The target is the AH domain-containing protein from Eptatretus burgeri.

Target sequence: METSDIYQGCSRDEFDRMVRGQDSSVVNKVQQTYWKTKQVLIRATGKREDEYVVASDAVIDAKLEVFRSVQRTCLDLVKVAEMYQHRLFAVAQAEHEMGRFLKIKGKEDKTKAGQMMEATGRALCNSSQHRLSLGHPLARLHQDVETFQCRAVEDMWQTVQRMEAARTEYRGALLWMKNISQELDPDTYKQLEKFRKVCLLKYMKNLFVLLLYQ

Starting binder sequence: MDEEELEELLEFFEELMEEEFGGLDIDFSDLNDPKFYDENGYPTRAYYRRRRQRRAFELFAEILKALA

The two are predicted to dock like this:
């Protein structure tokens, strides 16, 4: 095995460092995109090109797990924030009602018990107001996450689903050609090759769009 | 850079922009326009779509500059 494969070009970790850690050099980003495009064109034979694309599936699947995690987290946060708001308001309402009751009954009772009831009632009403004030930041959080999920994350997820469908179609084309190629006439083989190339292009376009959501 | 490679790249980008965004609108000064925000000040879905369009154009422009 040639050690140049180990040292050639950009490994995944080197690519990530160039994108994140170097200055915002346009040249580095463009060289990486050019290299990918050139490798696709140089490896225009179906098997070599296809093997490279299939070999990158693990990296793509890892990125998909991140996108799925973002979607689930946003949906869960919306639900939890809504539920917490509802329960916080219910507790505040109960505190207010109990506090009001104790203030009224405390004023009716001339003993030390009446004085304690009135003091406790005032404390509960005050606590209710503090709980209601916590509702404002929670409502803001709920609205922030809900609008982000509906307006940004949902479209990202739809793009993920389009990309996965395009990948499945492309993999199907690869299997079809693998299973039939030795027994096809040249014209039928050319039609399958054109179909494979269309599927690959569609898949690559959806991958590009997915990058725009970062 | 090979002229054939450049033509393929331009065709890829033009097709992608038409399919994803309905064309090229290169004046992105509109992103701060009130039309992209709701009455509560939150960005709309159109804001996020327009922002993605800008990112796509910026990335492609960077690619062209480096290949020139």
């Amino acid at each position: 095995m040639e050690t140049s494969d180990i040292y050639q070009g950009c490994s995944r970790d080197e690519f990530d460092r160039m994108v994140r850690g170097q200055d915002s050099s346009v040249v580095n980003k463009v060289q990486q995109t050019y290299w990918k495009t050139k490798q696709v064109l140089i490896r225009a034979t179906g098997k070599r090109e296809d093997e490279y694309v299939v070999a990158s599936d693990a990296v793509i699947d890892a990125k998909l797990e991140v996108f799925r995690s973002v979607q689930r987290t946003c949906l869960d946060l919306v639900k939890v924030a809504e539920m917490y708001q509802h329960r916080l308001f219910a507790v505040a309402q109960a505190e207010h009602e109990m506090g009001r009751f104790l203030k009224i009954k405390g004023k009716e009772d001339k003993t030390k018990a009446g004085q304690m009831m009135e003091a406790t009632g005032r404390a509960l009403c005050n606590s209710s107001q503090h709980r209601l004030s916590l509702g404002h930041p929670l409502a803001r959080l709920h609205q922030d996450v809900e609008t982000f999920q509906c307006r940004a994350v949902e479209d990202m997820w739809q793009t993920v689903q389009r990309m996965e469908a395009a990948r499945t179609e492309y993999r199907g084309a690869l299997l079809w050609m693998k299973n039939i190629s030795q027994e096809l006439d040249p014209d039928t083989y050319k039609q399958l090759e054109k179909f494979r190339k269309v599927c690959l292009l569609k898949y690559m376009k959806n991958l590009f769009v997915l990058l725009l959501y970062q | 850079m090979d002229e054939e490679e450049l033509e393929e790249l331009l065709e890829f980008f033009e097709e992608l922009m038409e399919e994803e965004f309905g064309g090229l609108d290169i004046d992105f000064s509109d992103l701060n326009d009130p039309k992209f925000y709701d009455e509560n000040g939150y960005p709309t879905r159109a804001y996020y779509r327009r922002r993605r369009q800008r990112r796509a154009f910026e990335l492609f422009a960077e690619i062209l500059k480096a290949l020139a």

All structures are predictions, and whether a mutation strengthened, weakened or preserved binding was decided by computation rather than measurement.

## Variant 1: F60S

F60S left the modelled interaction about as strong as in the starting design, which remained the parent. F60, in the binder's second helix, had no steady target contact, and serine only grazed target F208. The binder repositioned, bringing its F13 against F208. The ring at position 60 appeared dispensable.

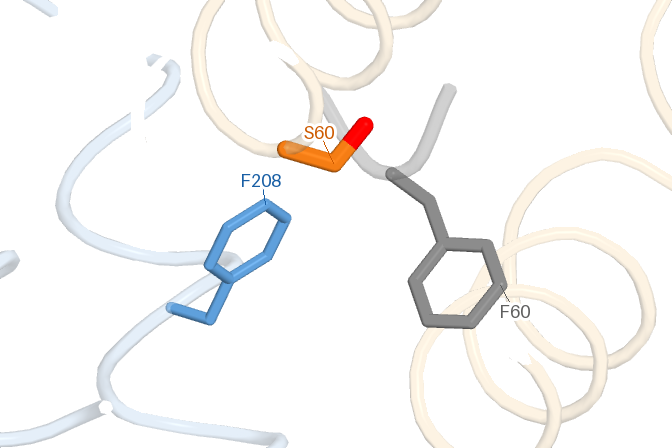
F60S near target F208, with the old side chain in gray, the new one in orange and target residues in blue. Each close-up shows one of several predicted models, with close polar atoms joined by dashes; a bond that most other predictions lack is treated as absent in the text.

## Variant 2: R45W

With R45W, the modelled interaction became much weaker. Binder R45, in the second helix, had lain against target R151 and formed a salt bridge with target D155. The variant could not be placed reliably, but a bulky, neutral tryptophan cannot replace that charge pairing, which may explain the loss.

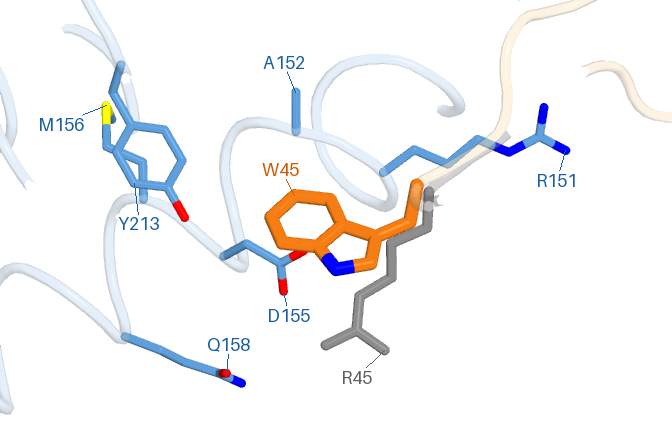
R45W laid onto the parent's pose, near target R151, A152 and D155.

## Variant 3: D38S

D38S greatly weakened the modelled interaction. In the binder's loop, D38 had made a salt bridge with target R151. Serine still hydrogen-bonded to that arginine in an altered pose, suggesting that a neutral hydrogen bond was a poor substitute for the negative charge.

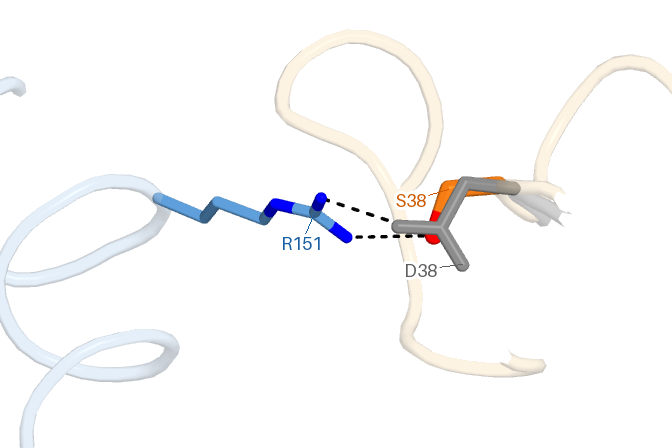
D38S beside target R151, with the parent laid onto the new pose.

## Variant 4: D38A

The modelled interaction was also far weaker with D38A, and the binder's placement became uncertain. Alanine's methyl group offers target R151 neither charge nor hydrogen bond, so the result again pointed to a need for the salt bridge.

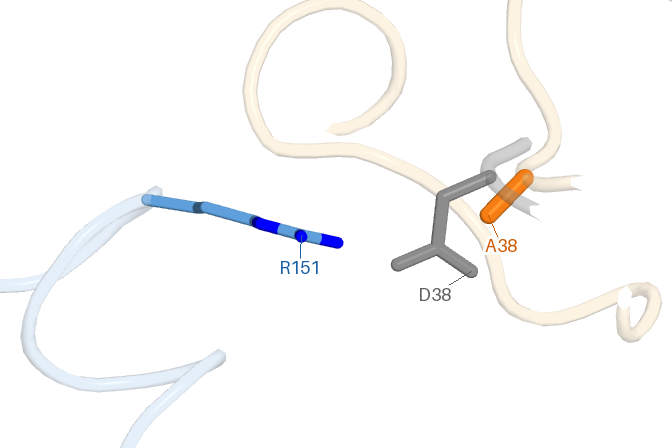
D38A laid onto the parent's pose, beside target R151.

## Variant 5: Y42A

Y42A made the modelled interaction weaker. The binder's loop tyrosine had rested on target Q143, D144 and T147 and hydrogen-bonded to D144. With alanine, the binder moved and this position made only a backbone hydrogen bond to target R151. Ring and hydroxyl were removed together, so this variant alone could not separate their roles.

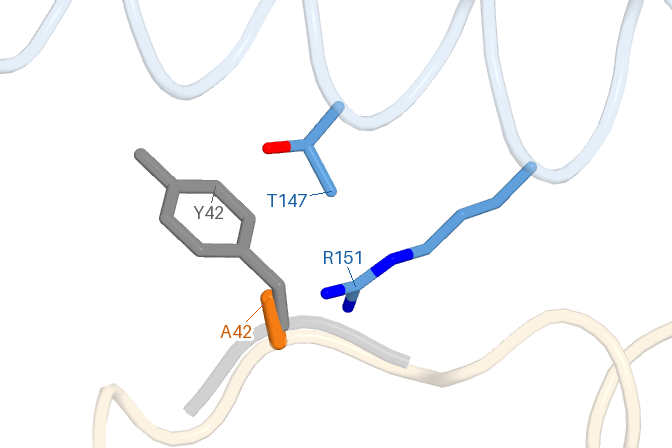
Y42A near target T147 and R151, with the parent laid onto the new pose.

## Variant 6: Y42F

After Y42F, the modelled interaction was essentially unchanged, and the parent was kept. In a shifted pose, phenylalanine still covered target Q143, D144 and T147, losing the hydrogen bond to D144 but adding a backbone one to target R151. Taken with Y42A, this suggested that the ring mattered more than the hydroxyl.

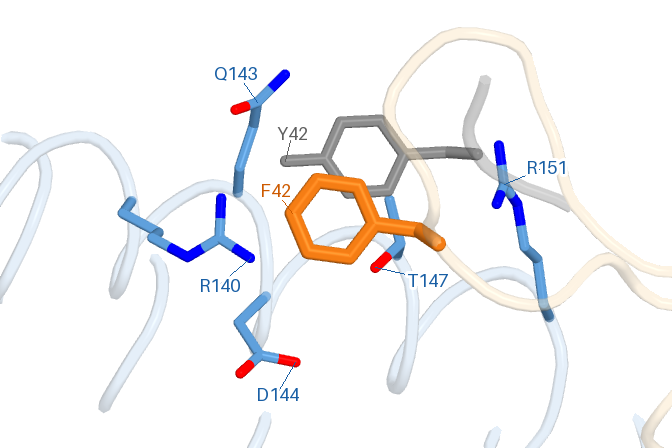
Y42F among target R140, Q143, D144, T147 and R151.

## Variant 7: R45H

R45H produced a much weaker modelled interaction, with no dependable binding arrangement. Histidine is shorter than arginine and mostly uncharged at neutral pH. Like tryptophan, it probably could not reproduce the salt bridge to target D155.

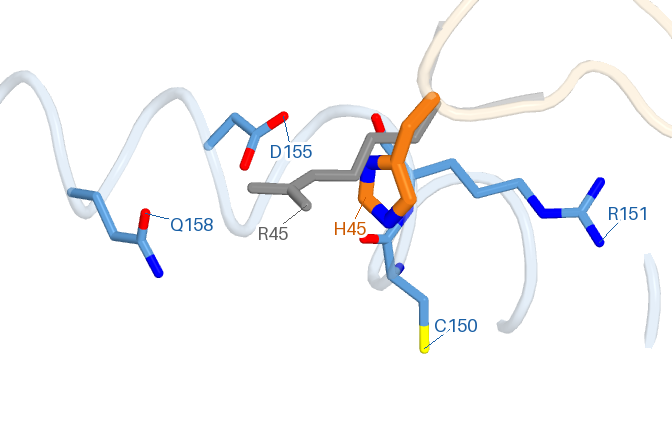
R45H laid onto the parent's pose, near target R151, D155 and Q158.

## Variant 8: A56E

The modelled interaction weakened sharply with A56E. Binder A56, in the second helix, had sat against target L212. The variant's position was too uncertain to read contacts from, but a larger, charged side chain plausibly suited this close, nonpolar spot poorly.

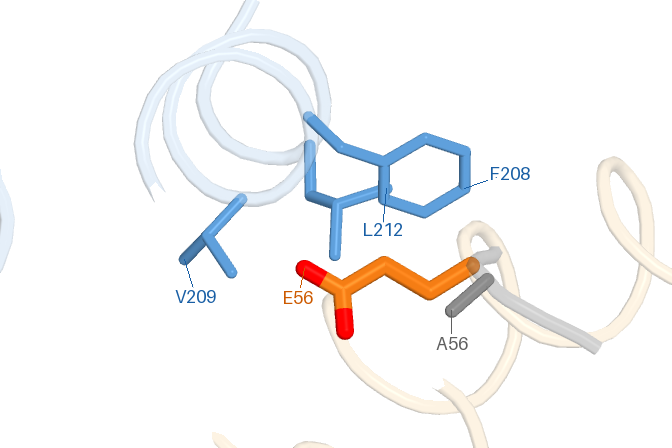
A56E laid onto the parent's pose, near target F208, V209 and L212.

## Variant 9: L16W

L16W left the modelled interaction far weaker. From the binder's first helix, L16 had nestled against target K205, F208 and V209. No trustworthy pose emerged for tryptophan, which is also hydrophobic but was probably too large for the space.

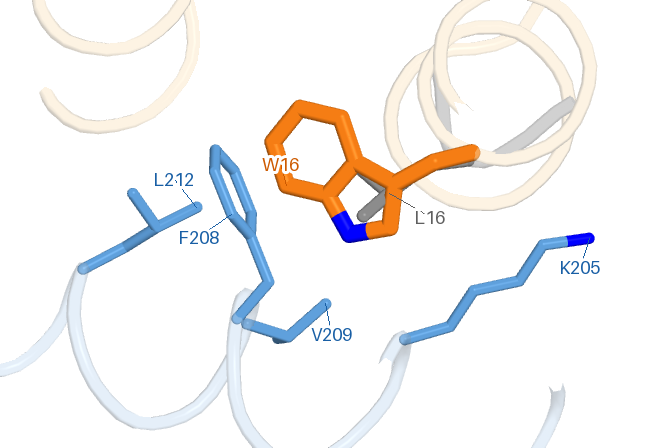
L16W laid onto the parent's pose, near target K205, F208, V209 and L212.

## Variant 10: L16I

L16I strengthened the modelled interaction, and this variant became the parent. Isoleucine kept the contacts with target K205 and F208 but not V209. As the binder resettled, its F13 met F208, its E15 lay against K205, and its R45 hydrogen-bonded to the backbone of target C150. Isoleucine has leucine's size but branches nearer the backbone, which may have allowed a better overall fit.

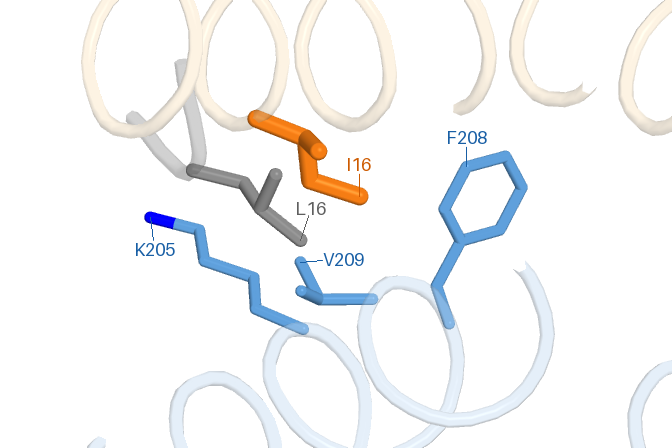
L16I beside target K205, F208 and V209.

## Variant 11: L64K

Adding L64K made the modelled interaction stronger again, so L16I+L64K became the parent. Neither leucine nor lysine at this second-helix position touched the target steadily. The pose changed: binder I63 reached target L41, while binder R45 lost its hydrogen bond to target C150 and a salt bridge with target E154. These contacts did not clearly explain the gain.

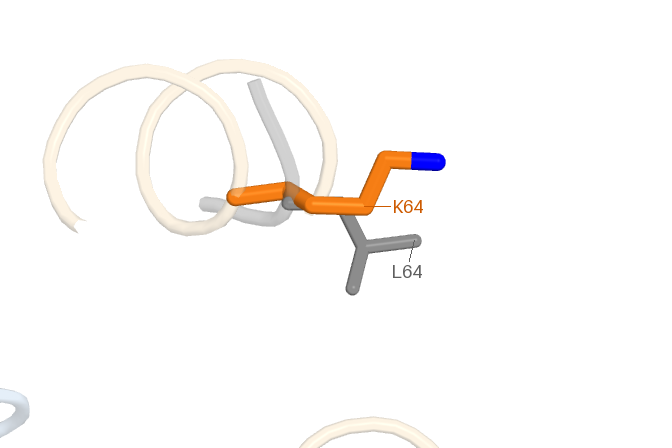
L64K, with no target residue close enough to be drawn.

## Variant 12: A66L

A66L gave a weaker modelled interaction than the parent's. Near the end of the binder's second helix, A66 had touched target V40. Leucine made no steady contact and the binder shifted, perhaps because only a small side chain allowed that close approach.

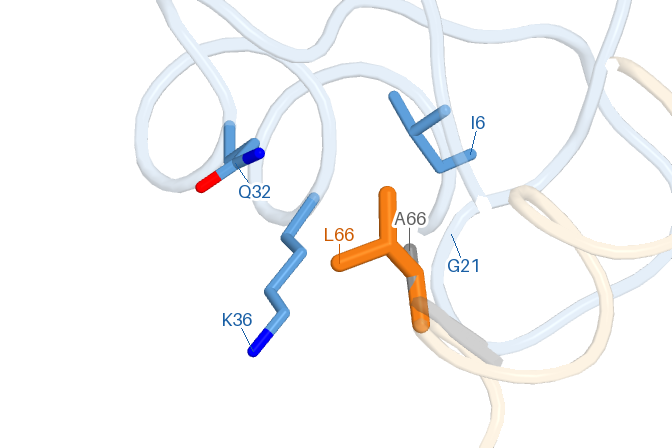
A66L near target I6, G21, Q32 and K36, with the parent laid onto the new pose.

## Variant 13: E15F

With E15F, the modelled interaction was much weaker. Binder E15, in the first helix, had both lain against target K205 and formed a salt bridge with it. Phenylalanine touched target L201 and K205 but could not pair with the lysine's charge. Binder E20 picked up a bridge to K205, while binder E19 lost its own, and binder F12 and I63 left target F208 and V40, respectively. The new nonpolar contact apparently did not offset these losses.

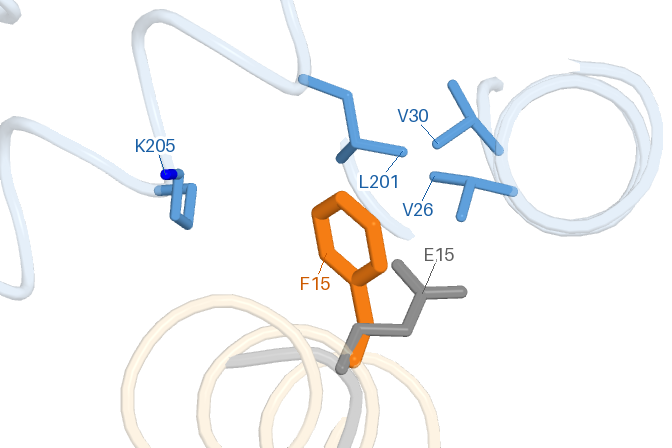
E15F near target L201 and K205, with the parent laid onto the new pose.

## Variant 14: Y48M

Y48M weakened the modelled interaction. The tyrosine, in the binder's second helix, had spread across target F148, R151 and A152, whereas methionine merely brushed R151. Farther along, binder I63 lost target L41 and binder A66 lost target V40. A broad, flat ring seemed to suit this patch better than a flexible chain.

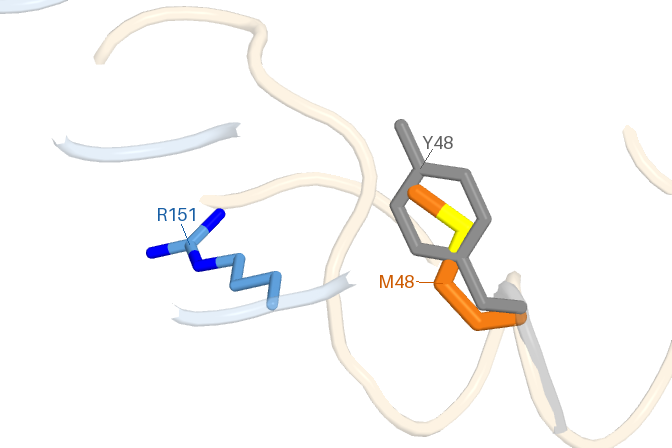
Y48M beside target R151, with the parent laid onto the new pose.

## Variant 15: E20K

The modelled interaction became far weaker with E20K, and the binder had no well-defined placement. In the first helix, binder E20 had formed a salt bridge with target R162 and touched target V209. Reversing the charge probably turned attraction to R162 into repulsion.

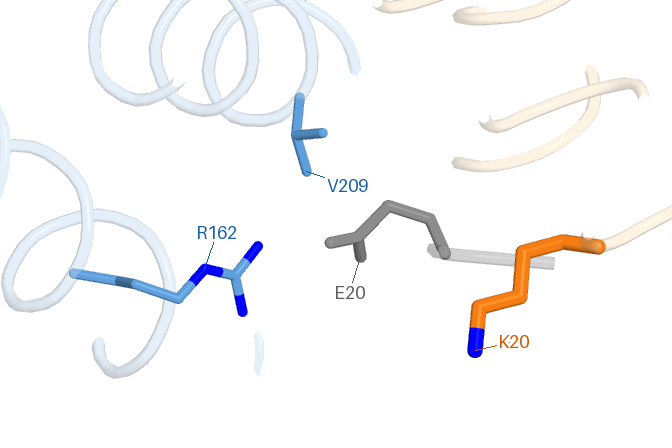
E20K laid onto the parent's pose, near target R162 and V209.

## Variant 16: E15Y

E15Y substantially weakened the modelled interaction. Tyrosine contacted target T33, L201 and K205 but gave up the salt bridge. Binder E20 again paired with K205 and binder E8 met target K36, yet binder F12 lost K205, and both it and binder F13 lost target F208. Either aromatic residue at position 15 thus seemed to cost a charge pair and disturb neighbouring packing.

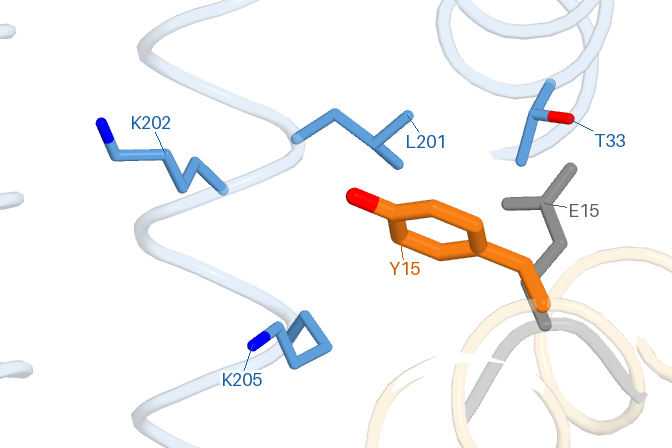
E15Y near target T33, L201 and K205, with the parent laid onto the new pose.

## Variant 17: I16A

I16A resulted in a much weaker modelled interaction. Alanine kept touching target K205 but no longer reached target F208. Binder F12 and E15 lost their hold on K205, including the salt bridge, although binder M17 gained target L212 and binder R45 regained its hydrogen bond to target C150. With tryptophan apparently too large and alanine too small, position 16 seemed to need a medium-sized hydrophobic residue.

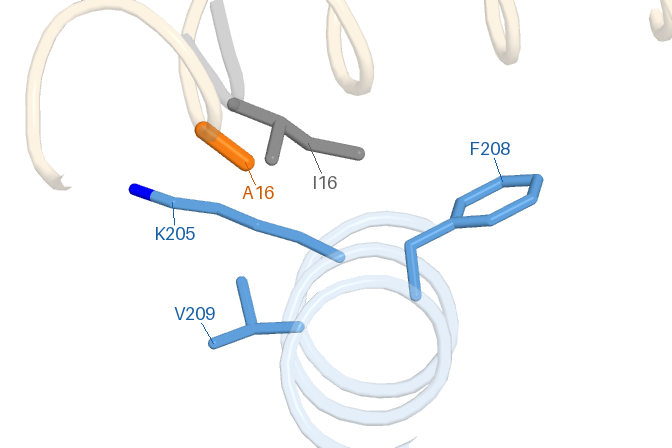
I16A beside target K205, F208 and V209.

## Variant 18: D38F

Under D38F, the modelled interaction grew far weaker. Phenylalanine made no steady contact in place of the salt bridge to target R151. The binder moved, its R52 lost a hydrogen bond to target Y213, and its I63 left target V40 and L41. Polar, small and aromatic replacements had all fared poorly, most simply explained by the missing negative charge.

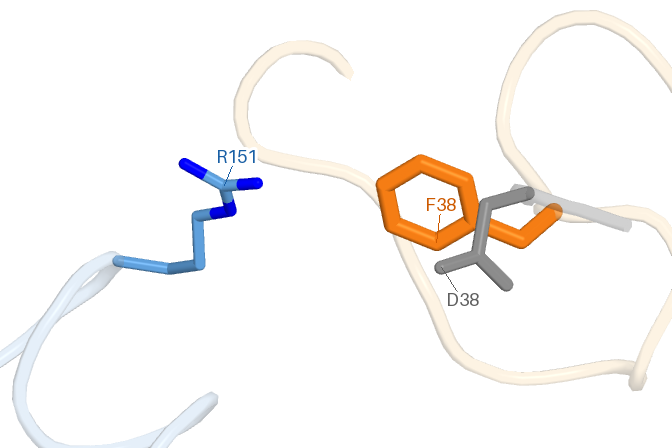
D38F near target R151.

## The final design and what the target favors

The best design was L16I+L64K, with a confidently predicted interface and a much stronger modelled interaction than the starting design.

Final binder sequence: MDEEELEELLEFFEEIMEEEFGGLDIDFSDLNDPKFYDENGYPTRAYYRRRRQRRAFELFAEIKKALA

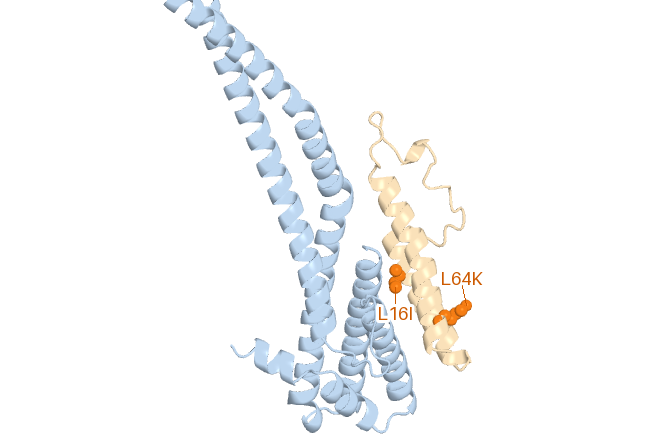
The final complex, with the target in pale blue, the binder in pale orange and the L16I and L64K side chains as orange spheres.

The predictions favored complementary charges at four binder positions: acidic residues at 15, 20 and 38, facing target K205, R162 and R151, and arginine at 45, facing target D155. Every replacement tried at these positions greatly weakened predicted binding, though none preserved the charge.

They also favored closely fitted nonpolar side chains. Isoleucine did best at binder position 16, against target K205 and F208, and alanine was preferred at 56 and 66, against target L212 and V40. Aromatic rings were favored at binder position 42, over target Q143, D144 and T147, where tyrosine and phenylalanine served alike, and at 48, over target F148, R151 and A152. Binder F12, F21, R52, L59 and I63 also contacted the target but were never varied. Position 60 tolerated serine, and lysine helped at 64 without steady contact.

The predictions argued against removing or reversing the paired charges, dropping the rings at 42 and 48, making position 16 much larger or smaller, and putting a charged residue at 56 or a bulkier one at 66.